Mutating an antibody Fv against a HicA-like toxin

The target is a HicA-like toxin from Orchidvirus, or possibly one domain of it.

Target sequence: MANEPELVILTSSWEHRLKWEKIRSIAFAIGSDKDSGHSIYVTSHDGSDLTINVLTDLELVEKTIKYVHERRIPYQVRFKQ

Starting Fv, with the heavy and light chains each numbered sequentially: VH: QVQLQESGPGLVKPSETLSLTCTVSGFSLRYKEKHWVRQAPGKGLEWLGVIFLGGITNYNTPFTSRLTISVDTSKNQFSLKLSSVTAADTAVYYCARSINWDFQHWGQGTLVTVSS VL: EIVLTQSPDFQSVTPKEKVTITCRASQSVGNDLHWYQQKPDQSPKLLIKHATTLVSGIPSRFSGSGSGTDFTLTINSLEAEDAATYYCQQSSWNYATFGQGTKLEIK

Every structure and outcome here is a prediction, and none comes from a binding measurement.

Round 1 makes the mutation N100F in the heavy chain's CDR-H3. In the starting design, our first reference, heavy Asn100 rests against target Arg78 and Phe79 and hydrogen-bonds to the backbone of Phe79. The variant ranks worse and is set aside. It cannot be placed reliably on the target, so its contacts are unknown. A phenyl ring cannot make the amide's hydrogen bond, and it may also be too bulky to sit so near the target's strand.

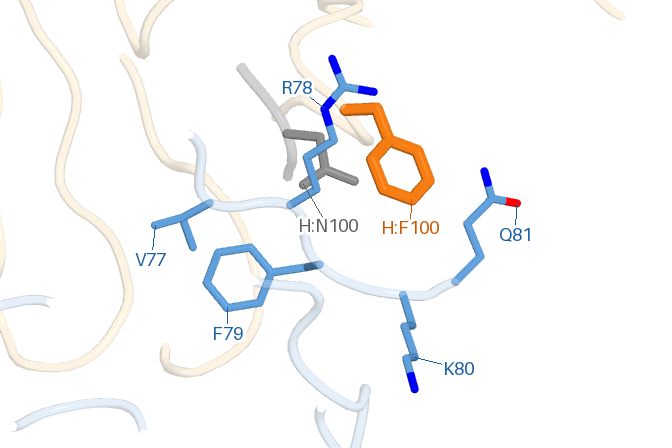
Heavy N100F, with the old side chain in gray, the new one in orange and target residues, including Arg78 and Phe79, in blue. Here and below, any dashes link polar atoms that lie close in one sampled model; the text follows the consensus of the predictions, so the two can differ.

Round 2 tries light W93L in CDR-L3, where the tryptophan leans on Pro74 in a target loop. Computed binding is about the same, and the reference stays. The leucine finds no lasting contact, which suggests that the ring's contact with the proline contributes little in this pose.

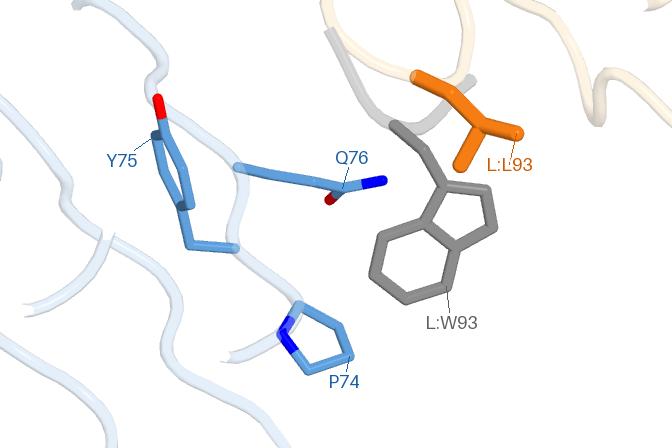
Light W93L beside target Pro74, Tyr75 and Gln76.

In round 3, heavy E33Q changes a CDR-H1 glutamate that lies against target Phe79. Predicted affinity decreases, so the glutamate is kept. No dependable pose emerges for the variant. Glutamine is nearly the same size, which points to a role for the charge, although contact with a phenylalanine does not explain why.

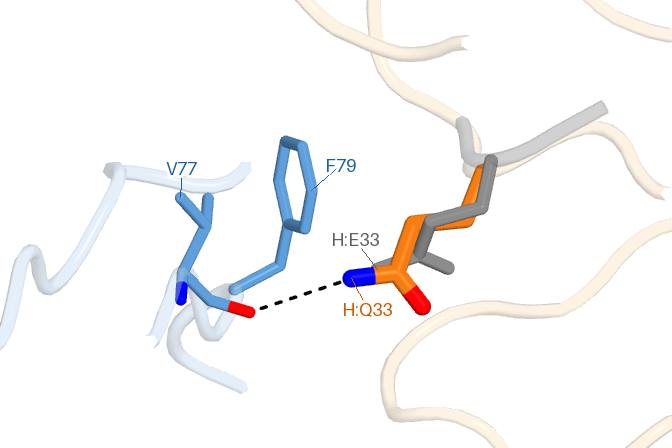
Heavy E33Q with target Val77 and Phe79.

Round 4 introduces heavy N58D in CDR-H2, at an asparagine with no consistent target contact. The design ranks level with the reference and is not carried forward. The aspartate grazes target His69 and Tyr75, while heavy Glu33 loses its contact with target Phe79. This position probably lies too near the rim for the added charge to matter much.

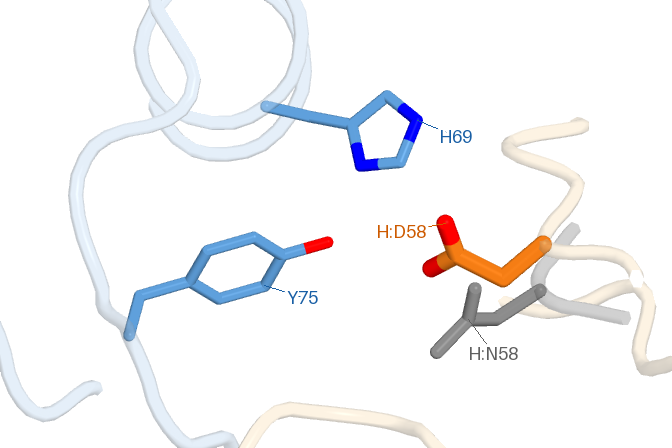
Heavy N58D near target His69 and Tyr75.

Round 5 is light N94P. This CDR-L3 asparagine sits against target Tyr75 and hydrogen-bonds to its backbone. Predicted affinity is essentially unchanged, and the reference stands. Proline keeps neither contact, and neighboring light Trp93 moves from target Pro74 to Val77. The loop seems able to settle in another arrangement at little cost.

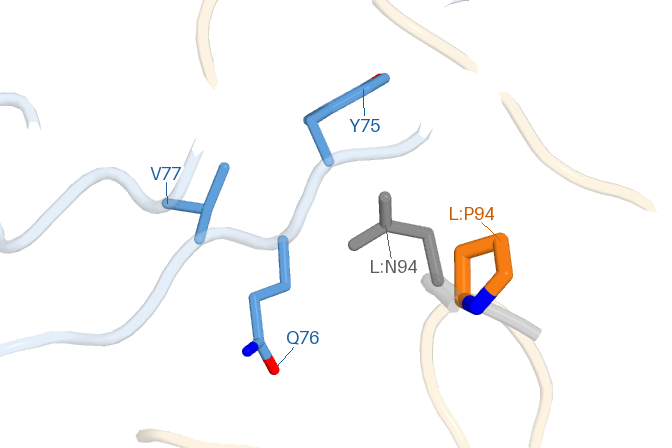
Light N94P alongside target Tyr75, Gln76 and Val77.

Round 6 stays in that loop with light S92L, replacing a serine that only brushes target Gln76. Computed binding goes up, and the variant becomes the reference. The backbone of light Leu92 now hydrogen-bonds to target Gln76, and the backbone of light Ser91 to target Arg78. Heavy Tyr31 also gains contact with target Phe79. Since the new bonds come from the binder's main chain, leucine probably helps by positioning the loop along the target's strand.

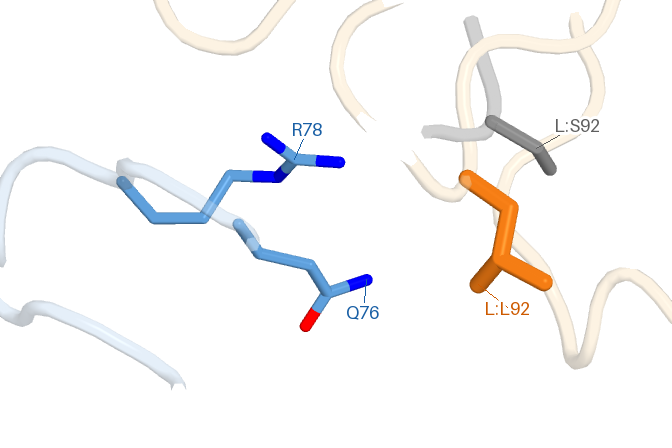
Light S92L with target Gln76 and Arg78.

Round 7 tests light N94D. In the new reference, light Asn94 touches target Tyr75 and Gln76 and hydrogen-bonds to Arg78 and to the Tyr75 backbone. The variant ranks about the same, so asparagine remains. The aspartate keeps the contact with target Gln76, bonds to the Val77 backbone and forms a salt bridge with Arg78, which also gains a bond to the backbone of light Leu92. The new interactions may simply offset the lost ones and the cost of stripping water from a charge.

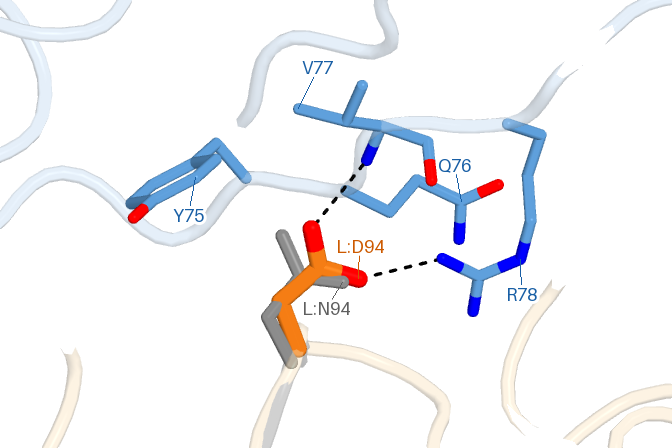
Light N94D and the target strand from Tyr75 to Arg78.

In round 8, heavy W101P replaces a CDR-H3 tryptophan that makes only glancing contact with target Arg78. The mutation is predicted to weaken binding greatly and is dropped. The variant has no reliable placement, and so faint a contact hardly accounts for the loss. Proline may distort the loop by restricting its backbone, or the large ring may be needed to support the loop's shape.

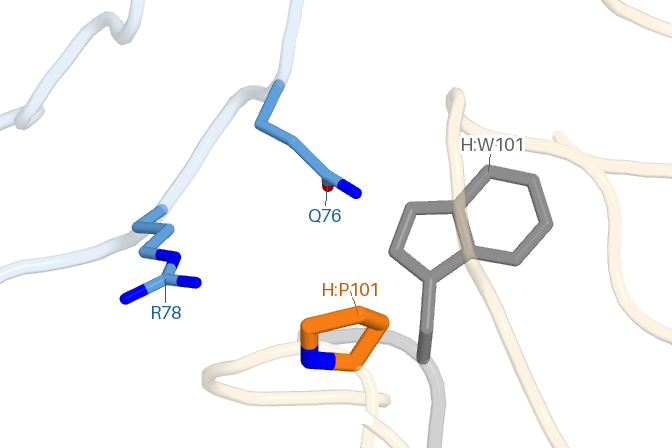
Heavy W101P near target Gln76 and Arg78.

Round 9 makes heavy N100T, at the asparagine that contacts target Arg78 and Phe79 and bonds to the Phe79 backbone. Computed binding goes down sharply, leaving the reference in place. The pose is too uncertain to show new contacts. With both a large aromatic and a small polar replacement faring poorly, the likely requirement is the particular reach and hydrogen-bonding geometry of asparagine's amide.

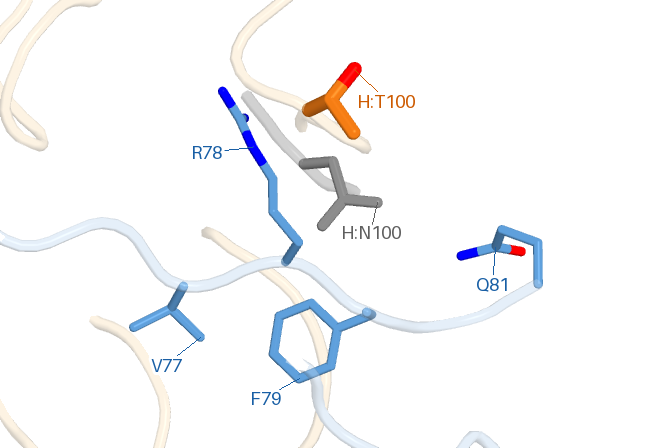
Heavy N100T with target Val77, Arg78, Phe79 and Gln81.

Round 10 brings heavy G54K to CDR-H2, where the glycine's backbone hydrogen-bonds to target Lys66. This design ranks better and takes over as the reference, with light S92L still included. Heavy Lys54 lies against Glu62 on the target's helix and bonds to it through the binder's backbone. A side chain offers contact surface that glycine lacks, and a positive charge plausibly suits the nearby target Glu59 and Glu62, though no salt bridge is modelled.

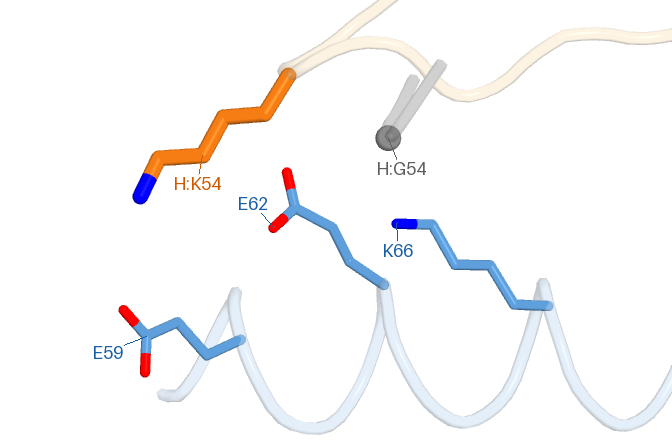
Heavy G54K beside target Glu59, Glu62 and Lys66.

Round 11 is heavy R30S in CDR-H1. This arginine forms a salt bridge with target Glu62 in the starting design, but in the current reference it merely skims target Leu58 and Phe79. Predicted affinity increases, and the mutation joins the reference. Serine makes no stable contact, so the contacts do not explain the gain. One possibility is that a long, charged side chain without its partner costs more than it contributes.

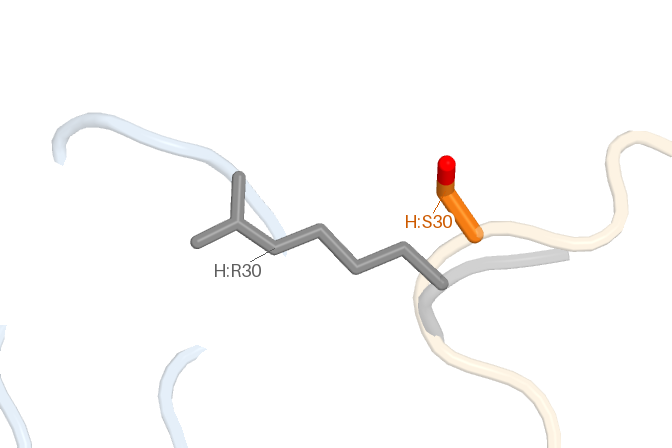
Heavy R30S, with the old binder laid onto the new pose and no target residue close enough to draw.

Round 12 moves next door with heavy Y31E. The tyrosine now nestles against target Ser32, Asp33 and Phe79 and hydrogen-bonds to the backbone of target Lys34. The variant ranks worse and is discarded. Glutamate holds no regular contact, and the surroundings shift. Heavy Lys32 picks up target Phe79 as heavy Phe52 loses it, heavy Leu53 trades target Leu58 for Glu62, and heavy Ile56 trades target Ile30 for Ile65. Losing the ring probably removes an anchor, and a negative charge may be unwelcome near target Asp33.

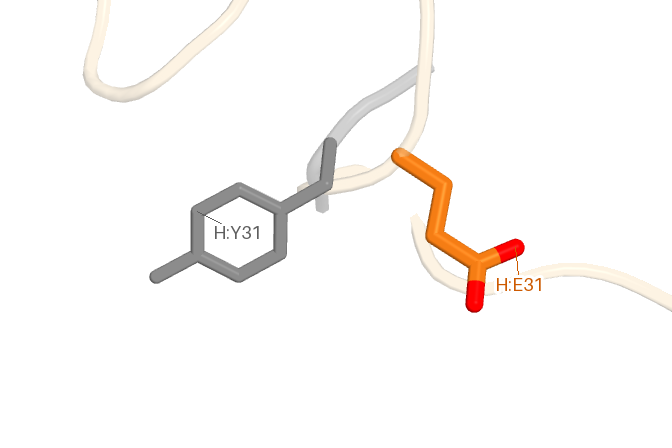
Heavy Y31E, with the old binder overlaid on the new pose and no target residue within drawing range.

Round 13 tries the opposite charge, heavy Y31K, in place of the same tyrosine spanning the target's Ser32 loop and Phe79. Predicted affinity decreases steeply, and the reference holds. Of the tyrosine's partners, lysine retains only target Ser32. Heavy Ile56 loses target Ile30, and light Asn94 exchanges a hydrogen bond to target Tyr75 for one to the Val77 backbone. Neither charge replaces tyrosine, so the missing ring and hydroxyl are a likelier explanation than repulsion alone.

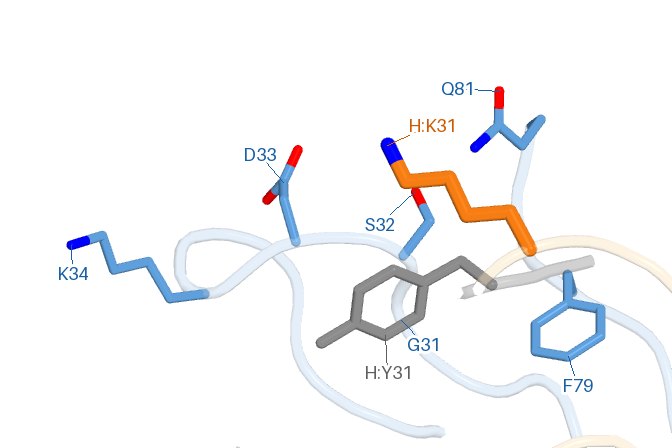
Heavy Y31K with target Gly31 to Lys34, Phe79 and Gln81.

Round 14 uses heavy Y31L to put a nonpolar side chain where the tyrosine meets that loop and target Phe79. It ranks far worse, and tyrosine stays. Leucine only just reaches target Phe79. Heavy Ile56 gains contact with target Ile65, but heavy Asn100 loses a hydrogen bond to target Arg78. Hydrophobicity alone appears insufficient, as the site seems to need tyrosine's length, flat face and polar tip.

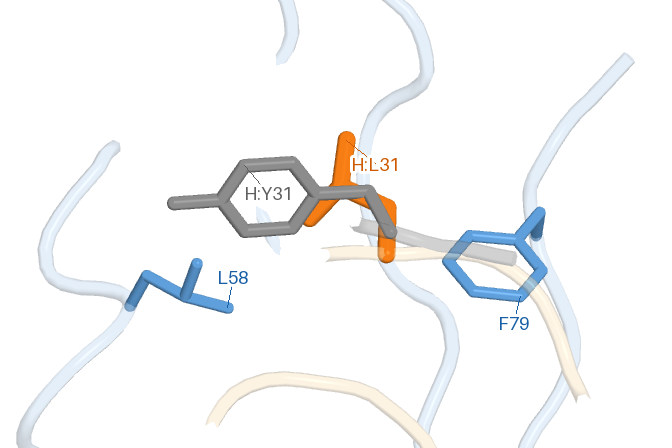
Heavy Y31L near target Leu58 and Phe79, with the old binder laid onto the new pose.

In round 15, heavy F52D replaces a CDR-H2 ring that presses against target Val77 and Phe79. The mutation is predicted to weaken binding severely and is not kept. There is no trustworthy pose to inspect. A short, charged aspartate would probably leave these nonpolar strand residues uncovered while finding no partner for its own charge.

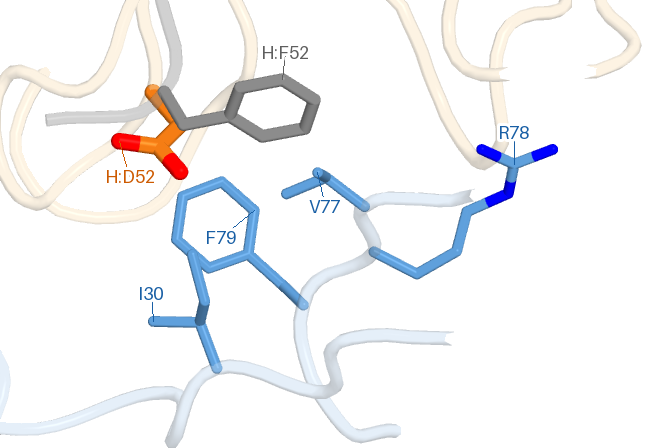
Heavy F52D with target Ile30, Val77, Arg78 and Phe79, the variant laid onto the earlier design's pose.

Round 16 makes heavy L53D, at a leucine that touches both Leu58 on the target's helix and Phe79 on its strand. Computed binding goes down by a wide margin, and the reference is unchanged. Again the variant's placement is uncertain. The likely cause is the loss of hydrophobic contact, perhaps compounded by bringing an acid near target Glu62.

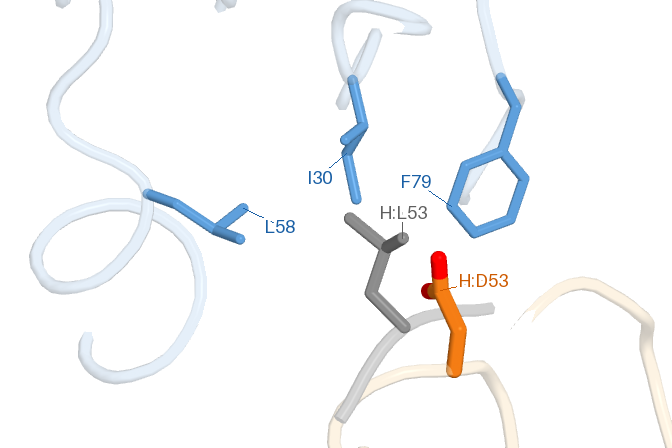
Heavy L53D among target Ile30, Leu58 and Phe79.

The best design overall is the reference from round 11, which carries light S92L, heavy G54K and heavy R30S. It ranks far better than the starting design, and its interface is predicted with confidence.

Final Fv: VH: QVQLQESGPGLVKPSETLSLTCTVSGFSLSYKEKHWVRQAPGKGLEWLGVIFLKGITNYNTPFTSRLTISVDTSKNQFSLKLSSVTAADTAVYYCARSINWDFQHWGQGTLVTVSS VL: EIVLTQSPDFQSVTPKEKVTITCRASQSVGNDLHWYQQKPDQSPKLLIKHATTLVSGIPSRFSGSGSGTDFTLTINSLEAEDAATYYCQQSLWNYATFGQGTKLEIK

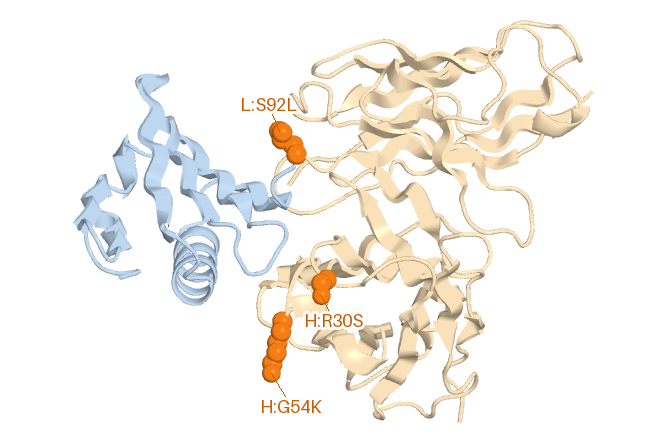
The whole final complex, with the target in pale blue, the binder in pale orange and the side chains from light S92L, heavy G54K and heavy R30S as orange spheres.

The predictions favor a binder that covers the nonpolar surface around target Phe79 with aromatic and aliphatic side chains. Heavy Phe52 meets target Val77 and Phe79, and heavy Leu53 meets target Leu58 and Phe79. Heavy Tyr31 links that same phenylalanine to the target loop from Ser32 to Lys34, a job that none of the tested replacements matches. Heavy Ile56 extends the cover over target Ile30, Leu58 and Glu62, though no round tests its importance.

Along the target strand from Tyr75 to Arg78, the predictions favor well-placed hydrogen bonds and loops shaped to deliver them. That means asparagine at heavy 100 and tryptophan at heavy 101, both ending up at target Arg78, and leucine at light 92, with which the CDR-L3 backbone bonds to target Gln76 and Arg78. Light Trp93 and Asn94 also contact this stretch and tolerate the mutations tried, although those tests precede the final pose. Near the target's helix, lysine is preferred over glycine at heavy 54, and once the salt bridge at heavy 30 is gone, serine is preferred over arginine there.

The changes to avoid, as far as these predictions go, are acids at heavy 52 and 53, charged or aliphatic substitutes for heavy Tyr31, neutralizing heavy Glu33, replacing the amide of heavy Asn100, and proline at heavy 101.